# Designing a nanobody against a Flavobacteriaceae STAS/SEC14 domain-containing protein

The site on this STAS/SEC14 domain-containing protein from Flavobacteriaceae posed a mixed chemical problem. Its largely helical surface set nonpolar side chains beside hydroxyl groups, histidines and acids, so a nanobody had to cover the oily parts without leaving buried polar groups unpaired. All structures and effects on binding described here were computed, not measured in experiments.

Target sequence: MKVVESSLFTHVVSSYSIVNGTVYFFENYYILEMTEGANVTFDNSRDLLELVNKHYGENQQFGIISNRVNSYSSNILDSDKFILHHKNAVGKAVVTYSKNSSINFELESHFCKLNKKEFNSLYEAIHWIEDLLNINRKTAV

Starting nanobody: QVQLVESGGGLVQPGRSLRLSCAASGYSSRFAFGAWYRQAPGKQRELVASILGRLGPIYADSVKGRFTISRDNGKNTVYLQMNSLKPEDTAVYYCNVDDSEYWGQGTQVTVSS

Structure prediction before any mutation:
Amino acid sequence: MKVVESSLFTHVVSSYSIVNGTVYFFENYYILEMTEGANVTFDNSRDLLELVNKHYGENQQFGIISNRVNSYSSNILDSDKFILHHKNAVGKAVVTYSKNSSINFELESHFCKLNKKEFNSLYEAIHWIEDLLNINRKTAV
Amino acid sequence: QVQLVESGGGLVQPGRSLRLSCAASGYSSRFAFGAWYRQAPGKQRELVASILGRLGPIYADSVKGRFTISRDNGKNTVYLQMNSLKPEDTAVYYCNVDDSEYWGQGTQVTVSS
Repeated sequence: MKVVESSLFTHVVSSYSIVNGTVYFFENYYILEMTEGANVTFDNSRDLLELVNKHYGENQQFGIISNRVNSYSSNILDSDKFILHHKNAVGKAVVTYSKNSSINFELESHFCKLNKKEFNSLYEAIHWIEDLLNINRKTAV
Repeated sequence: QVQLVESGGGLVQPGRSLRLSCAASGYSSRFAFGAWYRQAPGKQRELVASILGRLGPIYADSVKGRFTISRDNGKNTVYLQMNSLKPEDTAVYYCNVDDSEYWGQGTQVTVSS
């Protein structure tokens, strides 16, 4: 399910077209949807990283949601570079819709040190990210 | 499978209040998105209010300042507090959580003098 086809769209703070797809910013997390056939690298993702820094800065914790509605390739060895530019990320939820995408997530998880989990639903992913944000912020009872 | 049960509707005079409840079952954990919709006879279903995680709620312009959506901590329940009810609020009210494909039967709200 794409963000624009979901009830989540009414809650989007801002959205941007980037080189590799579309990013949807919420208050404390963003949802990323890559273009079909994109070849994602650290070097061609600088537009995304600038937007993330602009929206959350250096002091705000945030979540990452990768909504894999399309097939794309990525350089698994770039993961450490992405982590360095996501120091305040509490975790990365990956939403998959096919067995092939689920297999790719397992392979990528061996190379990524960020707290990462796979889901079949954007809403389960958001719930997990919200729980991570609550733990890290020690919200009042 | 998600099951949704709406309750709390009724017949009330203009200016009165009602509180609707939506019980959601079939989840292993809490839902992230909750919403109330309404459908008057011959009309399309319209969004009344929605809540996503910890974000502030969103309301239809026609109900802002009169209606309040909320959720129960640790339970799969969504509420709609409806104050200052008007005849144009007359509809069947439905809840939905996490864009469920399944809908409840709804609860009738009738505002009439």

Residues are numbered sequentially along each chain, not by an antibody scheme. Mutations were always in the nanobody, and each mutant was built from and compared with the current lead, initially the starting design.

## 1. Positions 50, 55 and 98

The first mutant had tyrosine in place of Ser50, threonine in place of Leu55 and phenylalanine in place of Asp98. In CDR2, Ser50 had hydrogen-bonded to target His11 and Leu55 had rested against target Glu27, while Asp98 in CDR3 had lain against target Tyr123.

The mutant scored far below the starting design and was dropped. It gave no reliable bound structure. Two new aromatic rings may have crowded the interface, but no single mutation could be blamed.

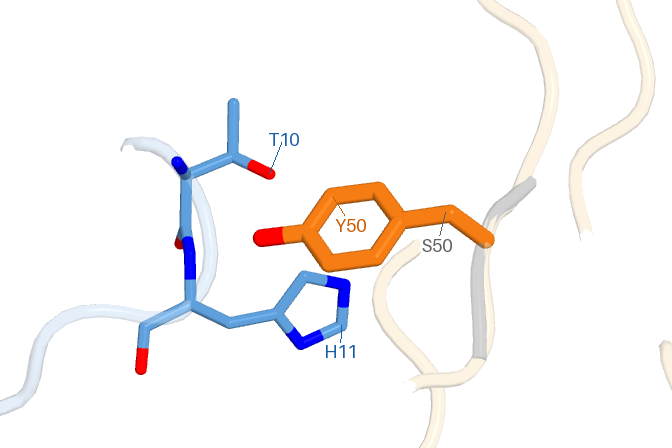
Tyrosine in place of Ser50, overlaid on the earlier pose near target Thr10 and His11, with the old side chain gray, the new one orange and target residues blue. These views use one predicted model apiece and draw its polar contacts as dashes; only those that persist from model to model count as bonds in the text.

## 2. Positions 30, 54, 58 and 99

Lysine went in place of Arg30, asparagine in place of Arg54, tyrosine in place of Ile58 and methionine in place of Asp99. Arg30 in CDR1 had touched target His127 and formed a salt bridge with target Asp131. Arg54 had hydrogen-bonded to target Asn134, close to the like charge of target Arg137. Ile58 had covered target Thr10 and His11, and Asp99 had hydrogen-bonded to target Ser7 and Tyr123.

Computed binding fell sharply, leaving the lead unchanged. The complex could not be modelled with confidence. Methionine's inability to reproduce the aspartate's hydrogen bonds was one plausible cause among several.

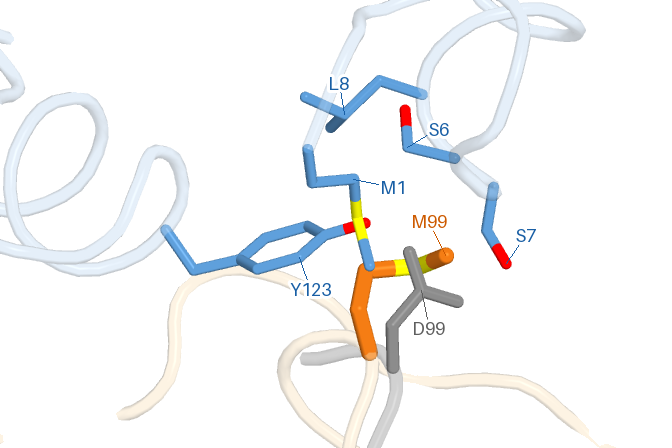
Methionine in place of Asp99, overlaid on the earlier pose with target Met1, Ser6, Ser7, Leu8 and Tyr123.

## 3. Position 50

Threonine in place of Ser50 added a methyl group beside the hydroxyl that had bonded to target His11.

This mutant was expected to be a weaker binder and was set aside. Its placement on the target was uncertain, so the contacts offered no explanation, though a branched side chain may have been harder to accommodate here.

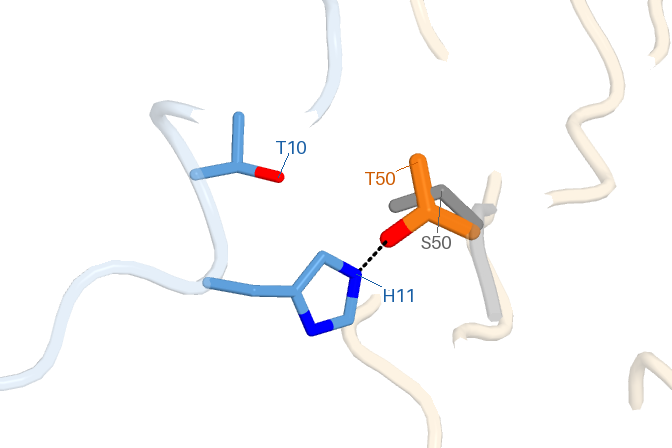
Threonine in place of Ser50, with target Thr10 and His11.

## 4. Position 58

Serine was tried in place of Ile58, whose nonpolar side chain had lain across target Thr10 and His11.

The result scored below the current lead and was not kept. No dependable pose emerged. With the rest of CDR2 unchanged, serine probably left a gap that nothing else filled.

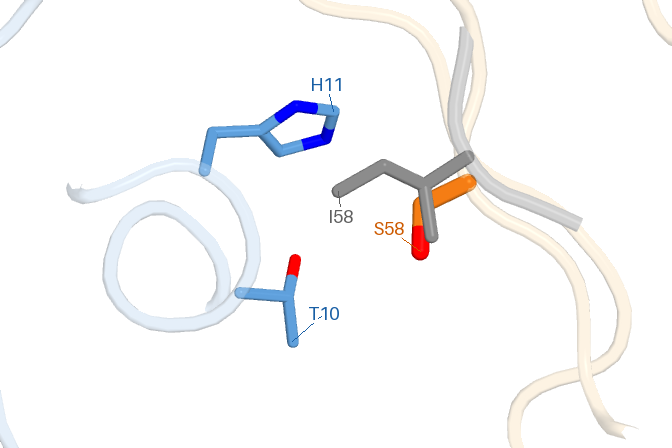
Serine in place of Ile58, with target Thr10 and His11.

## 5. Position 33

This mutant carried leucine in place of Phe33, a CDR1 residue whose ring had contacted target Ser7, His11 and Tyr123.

Computed binding went up, and the mutant became the current lead. Leu33 stayed against target Ser7 and Tyr123 but exchanged His11 for Leu8. A smaller, more flexible hydrophobic side chain apparently fitted this space better than a rigid ring.

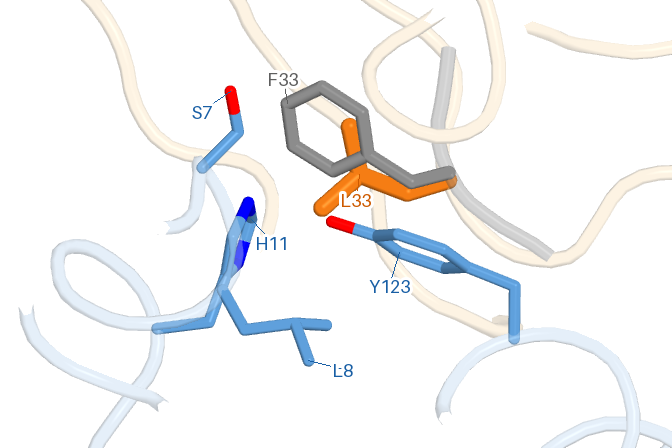
Leucine in place of Phe33, with target Ser7, Leu8, His11 and Tyr123.

## 6. Positions 30, 50 and 53

Lysine in place of Arg30 was combined with threonine in place of Ser50 and glutamine in place of Gly53. Arg30 had engaged target His127 and Asp131, Ser50 had bonded to target His11, and Gly53 in CDR2 had only grazed target Glu130.

The combination scored below the current lead and was discarded. Lys30 still touched target His127 but lost the salt bridge. Thr50 kept the hydrogen bond and pressed against target His11, Gln53 reached target Glu130, and Ile58 picked up target Thr10. The added contacts thus brought no net benefit. Threonine, already unfavorable alone, may have contributed to the decline.

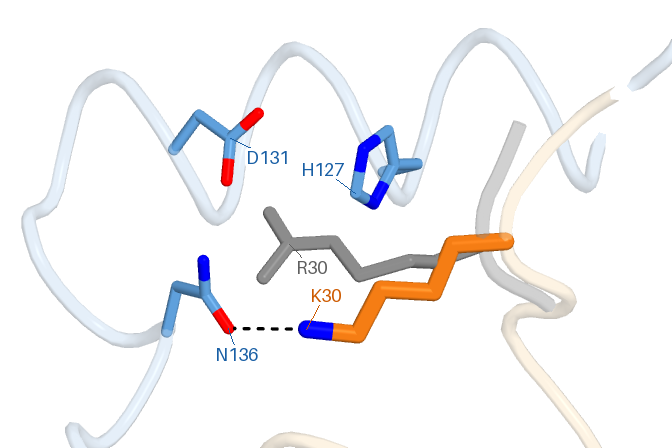
Lysine in place of Arg30, with target His127, Asp131 and Asn136.

## 7. Positions 30, 56, 57 and 58

Proline in place of Arg30 came with three CDR2 mutations: asparagine in place of Gly56, threonine in place of Pro57 and serine in place of Ile58. Arg30 had met target His127 and Asp131. Gly56 had skimmed target His11, Ile58 had sat against it, and Pro57 had made no lasting contact.

Predicted to be a stronger binder, this mutant took over as the lead. Asn56 lay against target His11 and hydrogen-bonded to it, including through a backbone group, while Thr57 and Ser58 touched the target only lightly. Pro30 kept target His127 without the salt bridge. Leu33, Leu55 and Asp99 lost contact with target Leu8, Glu27 and Ser6, respectively.

Serine at 58 had been unfavorable alone, so its new neighbors may have compensated by taking over at the histidine. None of the four mutations could be credited individually.

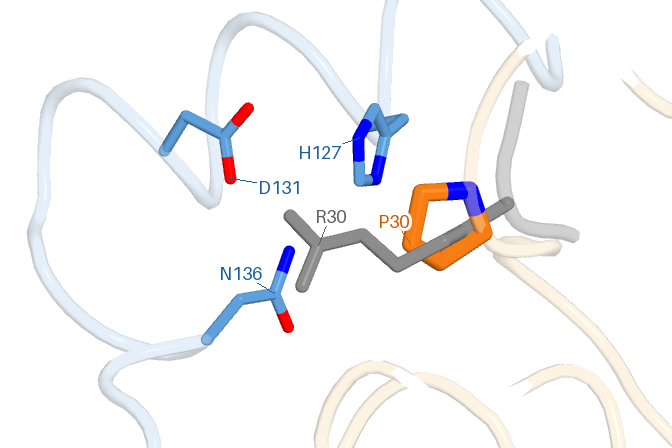
Proline in place of Arg30, with target His127, Asp131 and Asn136.

## 8. Position 98

Valine was put in place of Asp98, which had rested against target Tyr123.

Computed binding dropped steeply, and the lead stayed as it was. No trustworthy complex was obtained. As the mutant with phenylalanine here had also fared badly, the position may have needed a polar side chain, perhaps to maintain the shape of CDR3.

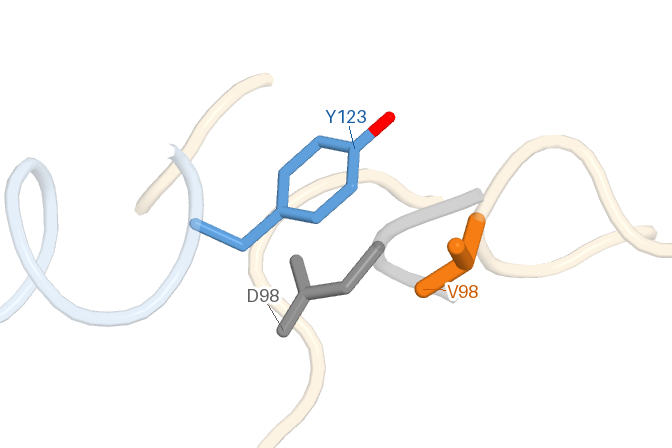
Valine in place of Asp98, with target Tyr123.

## 9. Position 29

Glycine in place of Ser29 removed a CDR1 side chain from a position that had just brushed target His127.

The mutant scored about level with the current lead and was not adopted. Gly29 made no persistent contact, suggesting that the serine's light touch had mattered little.

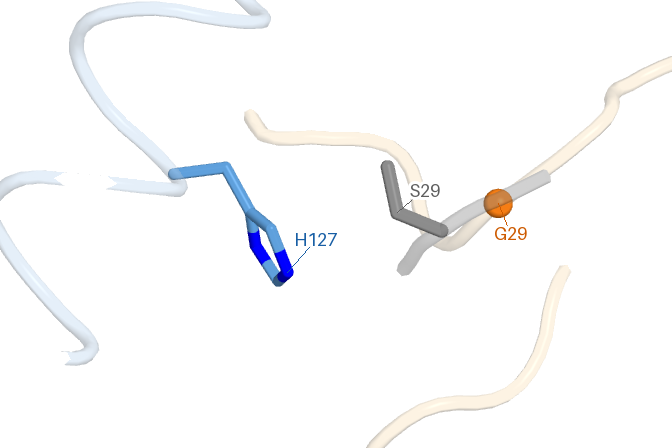
Glycine in place of Ser29, with target His127.

## 10. Position 51

Tryptophan was introduced in place of Ile51, a CDR2 residue in marginal contact with target His11.

Computed binding went down, so Ile51 stayed. Trp51 hardly reached the histidine either. Leu33 regained target Leu8 and Asp99 gained target Met1 and Ser6, but Asn56 lost both its hydrogen bonds and its close fit to target His11. The bulky ring probably disturbed CDR2, at a cost that outweighed the gains elsewhere.

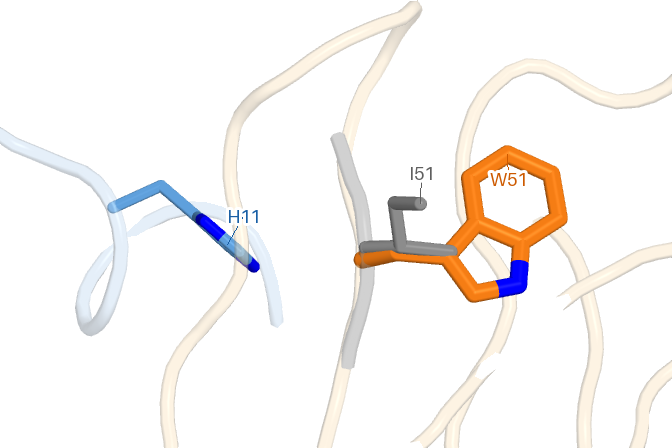
Tryptophan in place of Ile51, with target His11.

## 11. Positions 33, 52, 58 and 99

This mutant had lysine in place of Leu33, glutamate in place of Leu52, alanine in place of Ser58 and glutamate in place of Asp99. Leu33 had contacted target Ser7 and Tyr123, and Leu52 in CDR2 had nestled among target Leu8, His11 and Phe26. Ser58 had grazed target Thr10 and His11, while Asp99 had bonded to target Ser7 and Tyr123.

It was expected to be a much weaker binder and went no further. The model found no convincing pose. Burying charges where two leucines had sat was a likely penalty, although the four effects could not be separated.

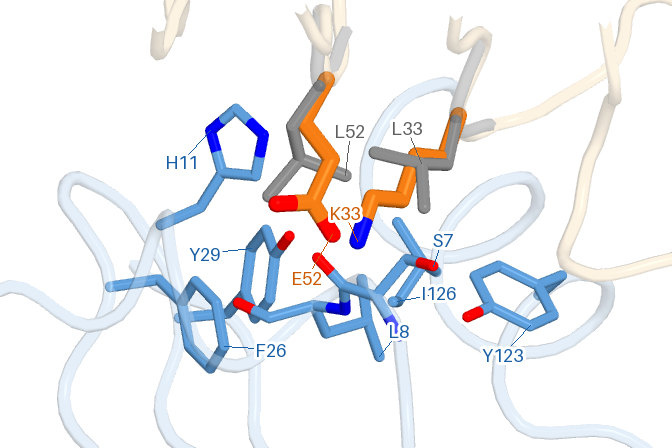
Glutamate in place of Leu52 and lysine in place of Leu33, overlaid on the earlier pose with target Ser7, Leu8, His11, Phe26, Tyr29, Tyr123 and Ile126.

## 12. Positions 29, 34 and 98

Glycine in place of Ser29 returned, alongside methionine in place of Gly34 and asparagine in place of Asp98. Ser29 had brushed target His127, Gly34 in CDR1 had no regular target contact, and Asp98 had adjoined target Tyr123.

The mutant scored above the current lead and replaced it. Asn98 remained against target Tyr123, while Gly29 and Met34 made no consistent contact. Pro30, Ser58 and Asp99 gained contact with target Glu124, His11 and Ser6, respectively, and Ala32 lost target Ile126.

Since Gly29 alone had been neutral, the gain more likely involved the other mutations. Methionine may have filled space within the nanobody, or asparagine may have helped by shedding a charge while staying polar.

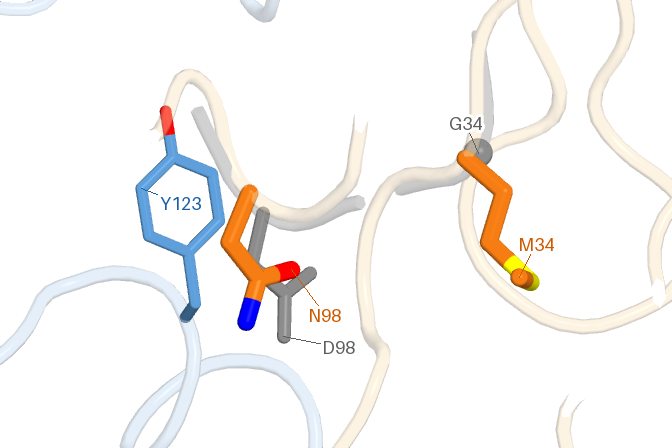
Asparagine in place of Asp98 and methionine in place of Gly34, with target Tyr123.

## 13. Position 31

Isoleucine was tested in place of Phe31, a CDR1 residue without any sustained target contact.

Computed binding rose, making this mutant the current lead. Ile31 also stayed clear of the target, so contacts did not explain the gain. An indirect effect on the shape of CDR1 was possible.

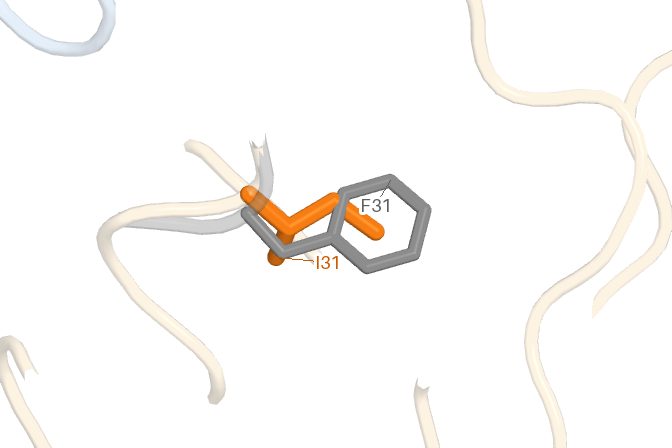
Isoleucine in place of Phe31, with no target residue close enough to be drawn.

## 14. Positions 30, 50 and 56

Glutamate went in place of Pro30, glycine in place of Ser50 and aspartate in place of Asn56. Pro30 had leaned on target Glu124 and His127, and both Ser50 and Asn56 had hydrogen-bonded to target His11.

This mutant scored far below the current lead and was rejected. Glu30 hydrogen-bonded to target His127 but no longer touched Glu124. Asp56 retained the hold on target His11 and added a backbone hydrogen bond, whereas Gly50 scarcely reached it. The missing serine hydroxyl and the extra negative charge near the target's acids were both plausible causes.

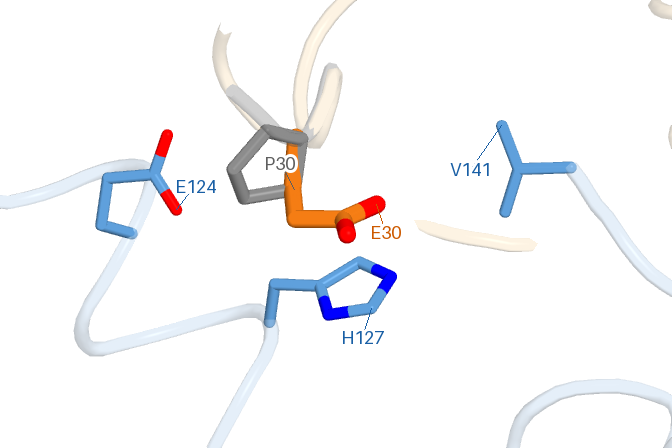
Glutamate in place of Pro30, with target Glu124, His127 and Val141.

## 15. Position 52

Alanine was placed in the position of Leu52, which had fitted among target Leu8, His11, Phe26 and Ile126.

Computed binding went down by a wide margin, and the leucine was retained. Ala52 reached only target His11, losing all three nonpolar partners. This single mutation pointed to the filling of that hydrophobic patch as a major support of the interface.

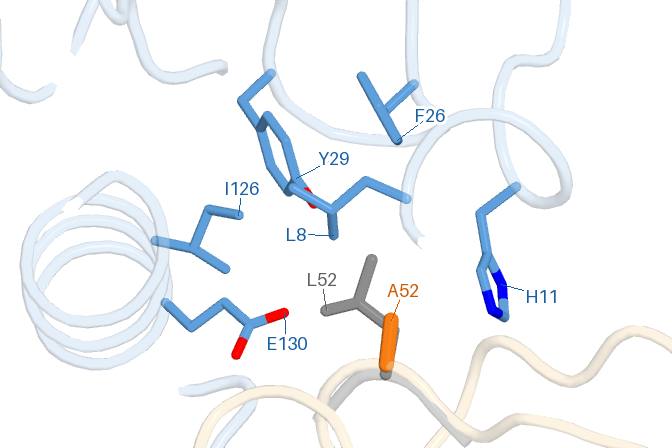
Alanine in place of Leu52, with target Leu8, His11, Phe26, Tyr29, Ile126 and Glu130.

## 16. Positions 33, 52, 56 and 98

This mutant combined methionine in place of Leu33, lysine in place of Leu52, leucine in place of Asn56 and aspartate in place of Asn98. Leu33 had touched target Ser7 and Tyr123, Leu52 had filled the hydrophobic patch, Asn56 had bonded to target His11, and Asn98 had flanked target Tyr123.

A far weaker binder was predicted, and the lead did not change. The bound arrangement could not be established. A charge in the nonpolar patch and the loss of a polar partner for the histidine could each have contributed.

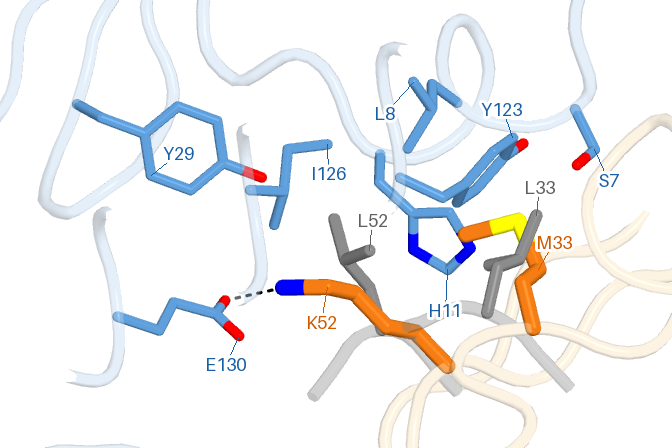
Lysine in place of Leu52 and methionine in place of Leu33, overlaid on the earlier pose with target Ser7, Leu8, His11, Tyr29, Tyr123, Ile126 and Glu130.

## The final design

The best design was mutant 13, which also carried the mutations of mutants 5, 7 and 12. It scored far above the starting nanobody, and its interface was modelled with confidence.

Final nanobody: QVQLVESGGGLVQPGRSLRLSCAASGYSGPIALMAWYRQAPGKQRELVASILGRLNTSYADSVKGRFTISRDNGKNTVYLQMNSLKPEDTAVYYCNVNDSEYWGQGTQVTVSS

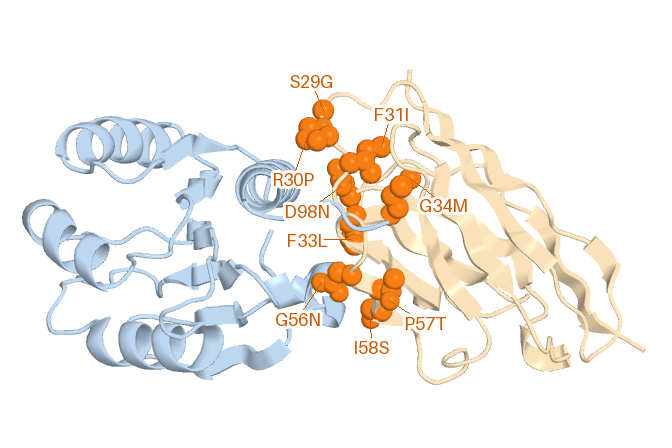
The whole final complex, with the target pale blue, the nanobody pale orange and side chains that differ from the start as orange spheres.

## What this target wants from a binder

The predictions favored a hydrophobic center with polar partners around it. Binder position 52 needed a leucine-sized nonpolar side chain to reach target Leu8, Phe26 and Ile126. At position 33, leucine was preferred to phenylalanine against target Ser7 and Tyr123.

Around target Thr10 and His11, the favored arrangement was hydrogen bonding from binder Ser50, Asn56 and Ser58, although serine at 58 was accepted only alongside other mutations. Binder Asp99 bonded to target Ser7 and Tyr123, a role never tested by a single mutation. Framework Tyr37 also bonded to target Ser7, while binder Ala32 and the polar Asn98 flanked target Tyr123. Binder Pro30 covered target Glu124 and His127, with no need for the original salt bridge. Away from the interface, isoleucine was preferred to phenylalanine at binder position 31.

The predictions argued against shrinking binder Leu52, or putting tryptophan at 51, threonine at 50 or valine at 98. Less directly, mutants with several mutations warned against charges at binder positions 33 and 52 and against losing the hydrogen bonds to target His11.